A minibinder against glucosamine 6-phosphate N-acetyltransferase

A helical aspartate stands out at the binding site on the target, glucosamine 6-phosphate N-acetyltransferase from leotiomyceta, because it meets both a lysine and a tryptophan of the 70-residue starting minibinder. All structures here are models, and every effect on binding is a computed estimate that no experiment has tested.

The target sequence is MTNADTTPTAPVAPTKQTAMTNNNIDNNTPLATDDAPLFSSDLISPEIISILPTDYTIRPMRRSDFHRGYLDVLRVLTTVGDITEDQWDKRFDWISSRNDEYYMLVVCDGSGRVVGTGSLIVERKFIHALGMVGHIEDIAVEQGQQGKKLGLRIIQALDYVACHVGCYKV

The starting design is MLALVSAKWNAMGNKSISEERKAKIIEFYNYLLEEYDTADEVSEVVGVSDDLSEEENKRRFLKEVDKYFA

Predicted complex (target, then binder):
Amino acid sequence: MTNADTTPTAPVAPTKQTAMTNNNIDNNTPLATDDAPLFSSDLISPEIISILPTDYTIRPMRRSDFHRGYLDVLRVLTTVGDITEDQWDKRFDWISSRNDEYYMLVVCDGSGRVVGTGSLIVERKFIHALGMVGHIEDIAVEQGQQGKKLGLRIIQALDYVACHVGCYKV
Amino acid sequence: MLALVSAKWNAMGNKSISEERKAKIIEFYNYLLEEYDTADEVSEVVGVSDDLSEEENKRRFLKEVDKYFA
Repeated sequence: MTNADTTPTAPVAPTKQTAMTNNNIDNNTPLATDDAPLFSSDLISPEIISILPTDYTIRPMRRSDFHRGYLDVLRVLTTVGDITEDQWDKRFDWISSRNDEYYMLVVCDGSGRVVGTGSLIVERKFIHALGMVGHIEDIAVEQGQQGKKLGLRIIQALDYVACHVGCYKV
Repeated sequence: MLALVSAKWNAMGNKSISEERKAKIIEFYNYLLEEYDTADEVSEVVGVSDDLSEEENKRRFLKEVDKYFA
């Protein structure tokens, strides 16, 4: 029943609640876009939150991260290309409708700019009694963020997500 | 760093592993993540890599656990 690492209870279902925040990311957009976290913030380790550098945050990805430099951080890993906001939104929608499989999170600096990324992709299997395997992918940290352990913190946070969504292996 | 995380998870999933052994694995893993600055450093210290099989990475990781508590 209980995981060996004393993990909290089973993960909460991804929220579909209207997450229209009072944040005005685009003041002139009448759409009041869905900017809810990709997955429940309860899946973000409180311990990792508490040990980040002052004013740094770690949280699920949001649609508005297109405007906070998410793609630029990924460019430290490999080619990203020129992705338009329309292409971003379509891919985000596809991922968001599968947010029990795709767990992308970000680290932001004190200004709210994305400086780190990481992804957990959950593979469902028949073995291990319909078990789940987590795959850590696309860990990227902005150049200039050395000495802050952000890559390690991202890995720790993804490990916490894997435990709490019920993976038997990563 | 994938290899290190995988090695820890595989070690924790061993059948018949004692609660004492689980606690040592977790303590050592946490020590590594606090002692070093980057995933590459931790992987190098433990001797795990994506070029090795999962079983060899697990073996190397467990060897370092035992060494740490010796």

That aspartate, target D159, forms a salt bridge with binder K8 and a hydrogen bond with binder W9. Each mutant is compared with the reference, the best design so far, and all substitutions are in the binder.

The first mutant is V5L+E35D. V5, in helix 1, rests against target V170, while E35, in helix 2, grazes target K149. This variant of the reference is predicted to be a weaker binder. L5 keeps the V170 contact and also reaches target D159, and D35 remains peripheral. Leucine may crowd the target's aspartate, although the two effects cannot be separated.

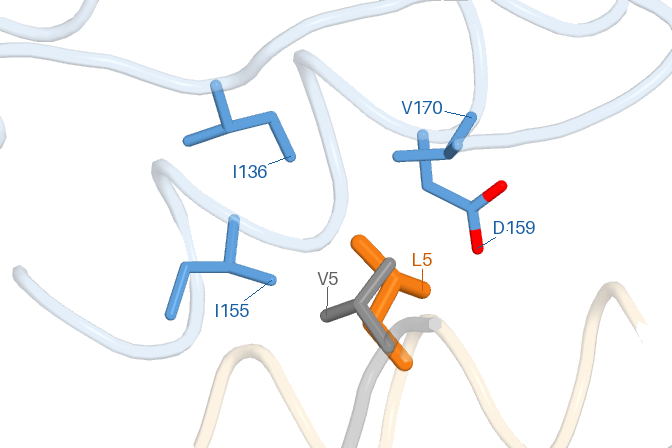
V5L beside target I136, I155, D159 and V170, with the old side chain gray, the new one orange and target residues blue. Each close-up shows one of several predicted models, with close polar atoms joined by dashes; the text follows the consensus of the predictions, so the two can differ.

E35Q+D50E removes the charge near target K149 and lengthens a loop residue that has no stable target contact. There is reason to expect that the pair makes binding stronger, and it becomes the reference. Neither new residue gains a partner, so the contacts leave the improvement unexplained.

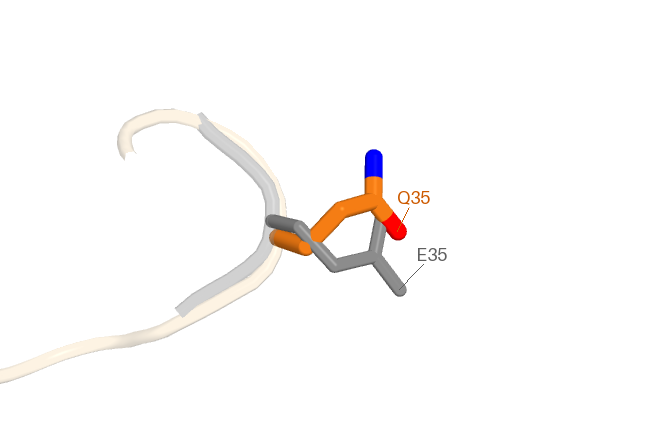
E35Q, with no target residue near enough to draw.

N30E+T38D alters a helix 2 residue with no lasting target contact and a loop residue at the edge of target L152. With both in place, predicted binding falls sharply. Binder E30 lies close to target E47, while D38 stays marginal to L152. Repulsion between the glutamates is a plausible cause, as is the cost of a charge beside a hydrophobic surface.

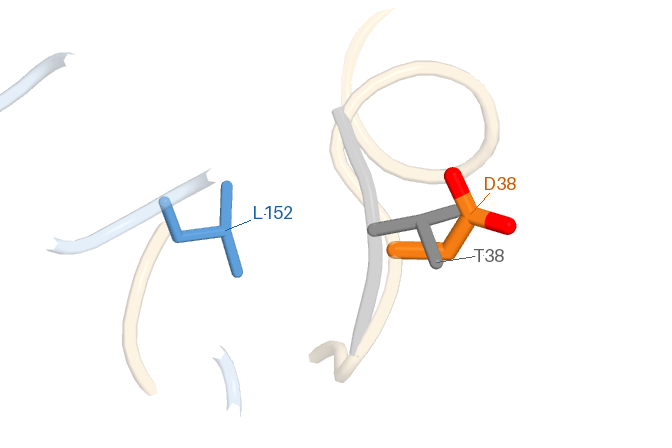
T38D beside target L152.

K8Y+N30I+E34R changes N30 along with two charged residues. K8 pairs with target D159, and E34 pairs with target R153 while its backbone hydrogen bonds to target K149. For this mutant, the modelled strength of binding shrinks greatly. No reliable bound arrangement emerges, but the chemistry suggests why: tyrosine cannot form a salt bridge, and R34 would face another arginine.

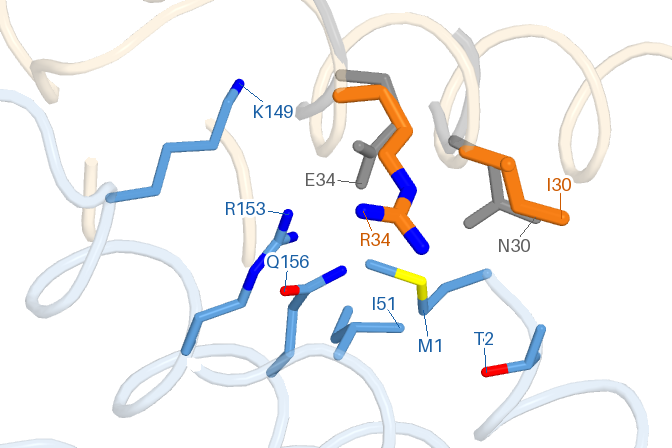
E34R and N30I laid onto the earlier design's pose, with target M1, T2, I51, K149, R153 and Q156.

L33E replaces a helix 2 leucine that lies against target Q156 and bonds through its backbone to target K149. The mutant is predicted to be a much weaker binder. E33 still touches Q156 and adds a hydrogen bond to it, but the backbone bond disappears. The new bond probably cannot repay that loss and the partial removal of a carboxylate from water.

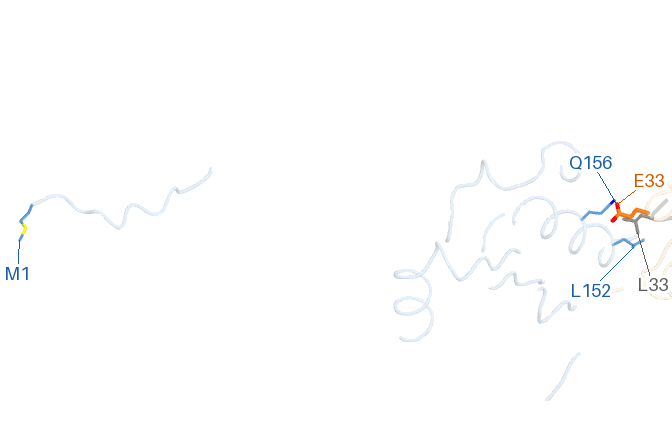
L33E with target M1, L152 and Q156.

L33Y exchanges the same leucine, beside target Q156 and K149, for an aromatic residue. It is expected to make binding stronger and is carried forward. Y33 preserves both contacts and extends over target L152 and I155. Elsewhere, binder W9 gains contact with target C167, and binder Y29 hydrogen bonds to target D159. The ring appears to cover a hydrophobic patch that leucine leaves open, perhaps also settling the neighboring interface.

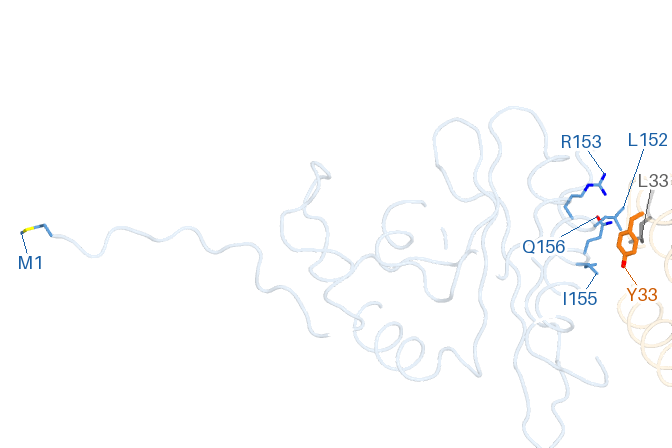
L33Y with target M1, L152, R153, I155 and Q156.

T38S removes a methyl group from the loop residue bordering target L152. With serine in place, computed binding stays about level, and the reference keeps threonine. S38 makes the same faint contact, which suggests that the methyl contributes little.

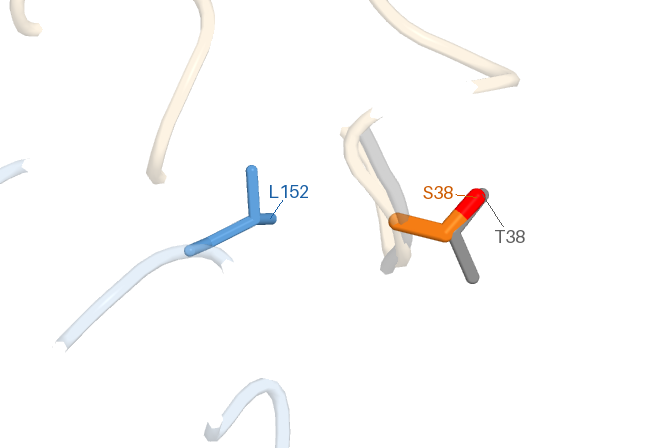
T38S beside target L152.

I26L reshapes a helix 2 side chain that has no regular partner on the target. The predicted strength of binding persists at about the same level, and the substitution is not retained. L26 also finds no partner, as fits a conservative change outside the interface.

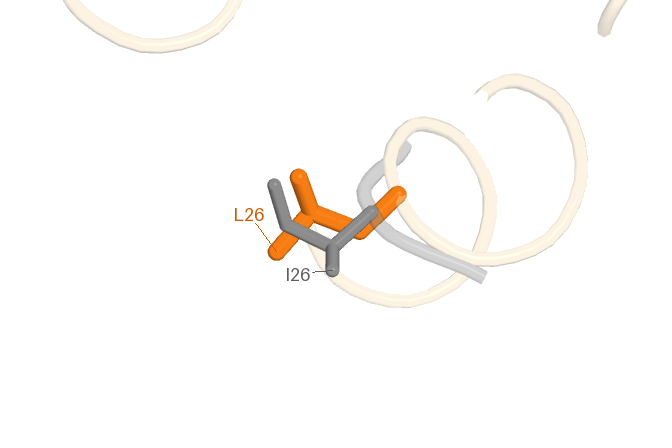
I26L, with no target residue near enough to draw.

S6N+Y33L+T38D changes two peripheral residues, near target V170 and L152, and removes the ring covering target L152, I155 and Q156. In the model, this mutant is a far weaker binder than the reference. N6 gains a hydrogen bond to the V170 backbone, but L33 gives up L152 and I155, and binder Y29 loses its bond to target D159. Undoing L33Y probably accounts for part of the decline. T38D, now present in two poorly ranked mutants, may add to it.

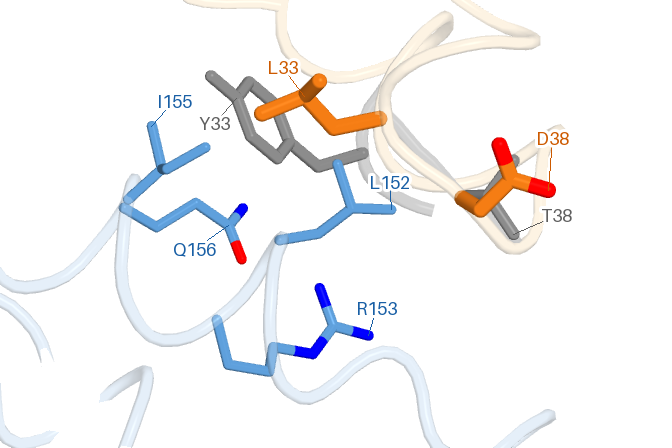
Y33L and T38D with target L152, R153, I155 and Q156.

Q35E+T38S+A39W acts on three light contacts: Q35 skims target K149, while T38 and the helix 3 residue A39 skim target L152. There is reason to expect stronger binding, and all three substitutions enter the reference. E35 and S38 remain peripheral, whereas W39 lies against target L152 and I155. A broad indole plausibly buries more of this hydrophobic patch than alanine can, though A39W is not tested alone.

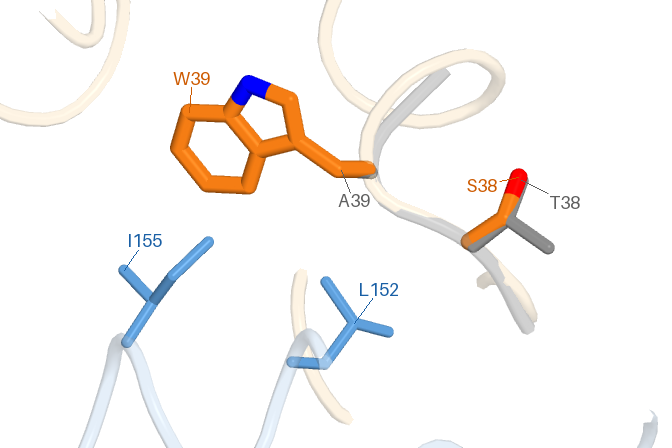
A39W and T38S with target L152 and I155.

S6K+Y29W+Y33H replaces the serine near target V170, the tyrosine bonded to target D159, and the tyrosine over target L152, I155 and Q156. With these in place, predicted binding drops steeply. K6 adds no contact, W29 loses the hydrogen bond, and both H33 and binder L2 lose their packing against I155. The likely costs are the missing hydroxyl at position 29 and a smaller, more polar ring at position 33.

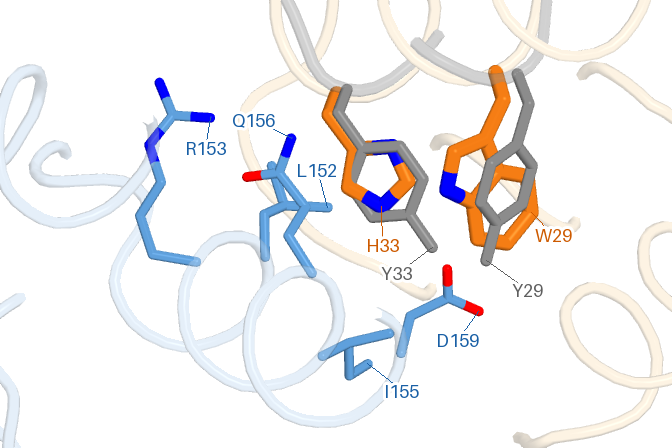
Y33H and Y29W with target L152, R153, I155, Q156 and D159.

Y33S+E34P+V42I changes the same Y33 ring, the glutamate paired with target R153, and a helix 3 valine on the fringe of target L152. The computed strength of binding shrinks greatly, and the binder cannot be placed with confidence. Serine offers little packing surface, and proline both removes the charge and may distort helix 2 where its backbone meets target K149.

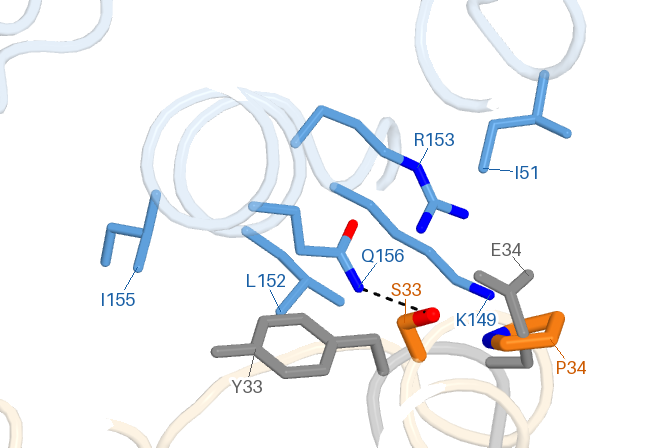
Y33S and E34P with target I51, K149, L152, R153, I155 and Q156.

E35K reverses the charge of a residue that only brushes target K149. The mutant is predicted to be about as effective a binder as the reference, which keeps E35. K35 is just as loosely engaged, so charge at this position seems to matter little.

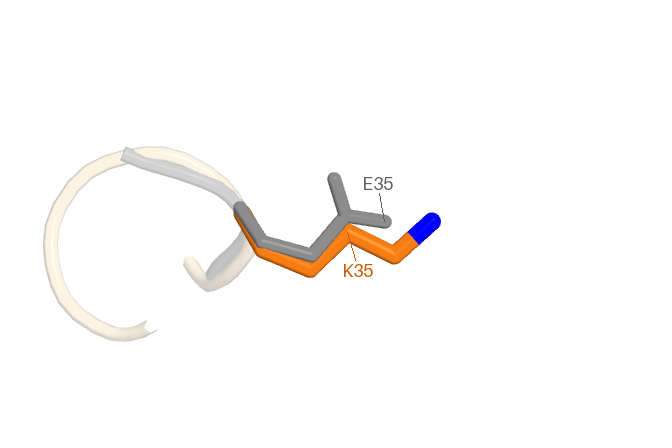
E35K, with no target residue near enough to draw.

E34D+S38K+E54N alters the partner of target R153, the serine near target L152, and a helix 4 glutamate that forms a salt bridge with target K169. The combination is expected to make binding much weaker. The modelled complex is too uncertain to assign contacts. Aspartate may be too short for one bridge and asparagine lacks the charge for the other, while K38 brings positive charge toward an already basic region.

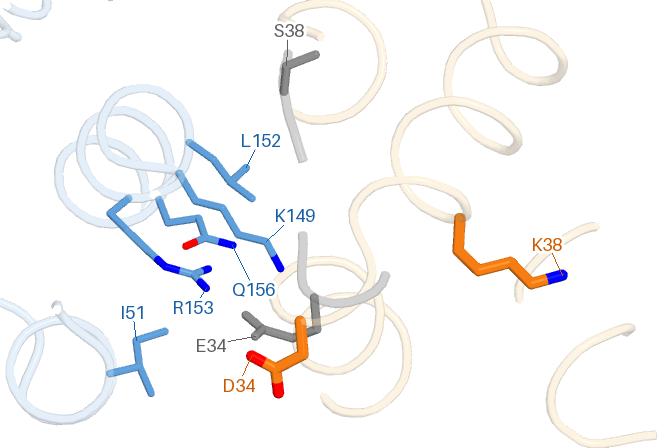
E34D and S38K with target I51, K149, L152, R153 and Q156.

Y29R+Y36Q replaces the tyrosine bonded to target D159 and a loop tyrosine whose backbone bonds to target K149. With both in place, predicted binding falls a long way, and no dependable pose is found. Arginine could in principle pair with aspartate, and glutamine retains the backbone groups. One or both rings may therefore help to shape the binding surface, but there are no contacts to confirm this.

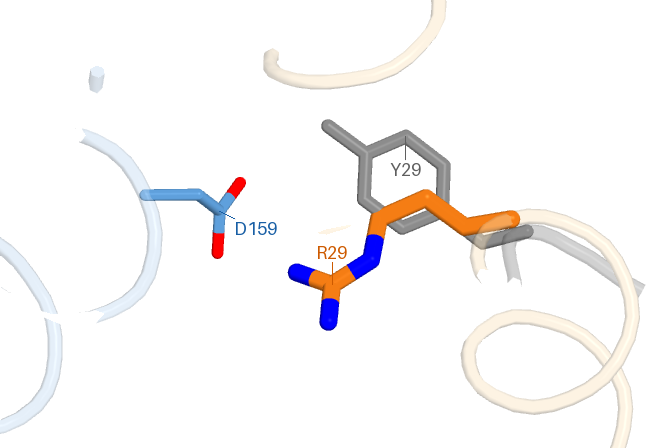
Y29R laid onto the earlier design's pose, with target D159.

Y33W+E35K+E54D enlarges the ring over target L152, I155 and Q156, reverses the charge near target K149, and shortens the partner of target K169. For this mutant, modelled binding strength shrinks markedly. W33 keeps the packing but loses the backbone bond to K149, K35 has no lasting contact, and D54 scarcely reaches K169. Binder L2 also leaves I155, although binder S6 gains a bond to the backbone of target V170. Since E35K alone is about neutral, the bulkier ring, the shorter acid or both are the likelier causes.

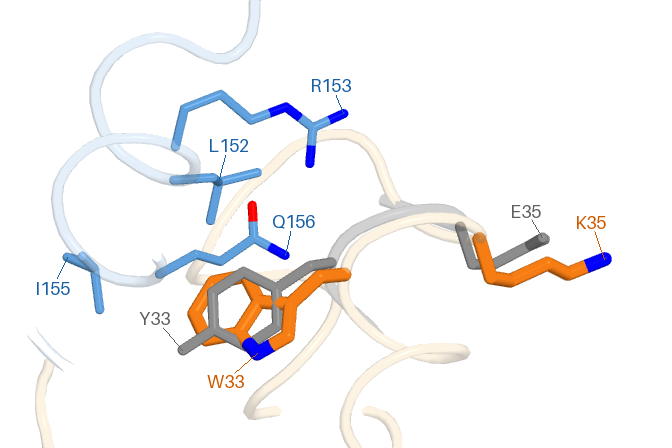
Y33W and E35K with target L152, R153, I155 and Q156.

D37F+W39F+E54Q changes a loop aspartate bordering target K149 and L152, the tryptophan on target L152 and I155, and the glutamate paired with target K169. It is predicted to be a far weaker binder. F37 settles against target G147 and K149, F39 keeps both hydrophobic partners, and binder S6 bonds to the backbone of target V170. However, Q54 makes no salt bridge, and binder Y29 and Y33 lose their hydrogen bonds to target D159 and K149, respectively. The added contacts apparently do not make up for these polar losses.

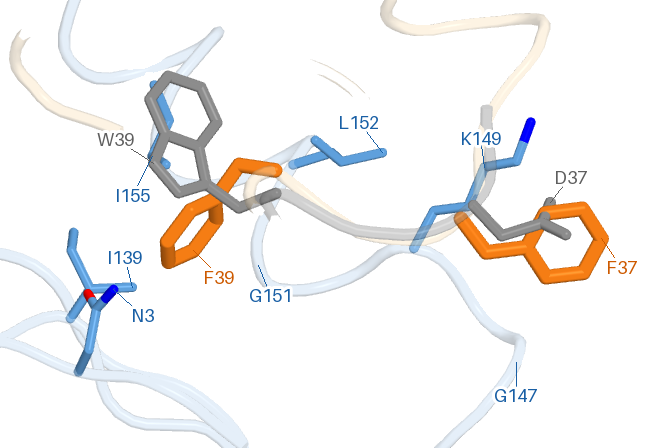
W39F and D37F with target N3, I139, G147, K149, G151, L152 and I155.

The best design overall is the reference established by Q35E+T38S+A39W. Because position 35 has returned to glutamate, it differs from the start by L33Y+T38S+A39W+D50E. It is predicted to bind far better than the starting design, and its interface is modelled with confidence.

Its sequence is MLALVSAKWNAMGNKSISEERKAKIIEFYNYLYEEYDSWDEVSEVVGVSEDLSEEENKRRFLKEVDKYFA

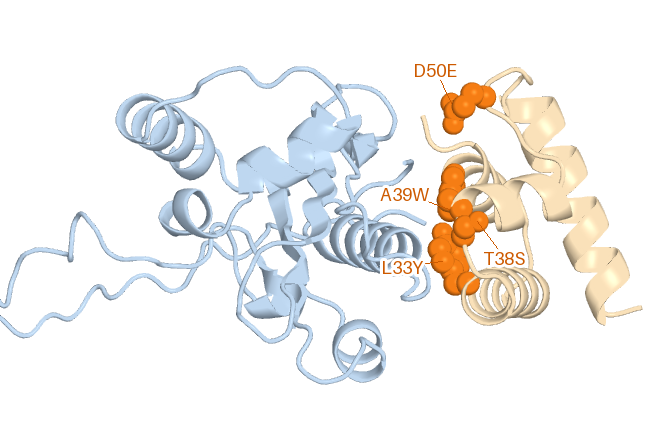
The whole final complex, with the target pale blue, the binder pale orange and the side chains that differ from the start as orange spheres.

The predictions favor a binder that covers target L152 and I155 with aromatic side chains, best supplied here by tyrosine at position 33 and tryptophan at position 39. Binder L2 and V5 extend this hydrophobic surface to target I136 and V170. Binder W9, which is never varied, lies among target D159, A162, C163 and C167 to V170. Around this packing, the favored design meets target D159 with K8, W9 and Y29, pairs the glutamates E34 and E54 with target R153 and K169, and holds target K149 through the backbone at positions 33, 34 and 36.

Binder positions 26 and 38 tolerate the conservative changes tried, and position 35 accepts either charge. The predictions argue directly against glutamate at position 33. With less certainty, because the evidence comes from combined substitutions, they also disfavor other replacements of Y33 or Y29, charged residues at position 38, an acid at position 30, and shortening, neutralizing or reversing the side chains that form the salt bridges.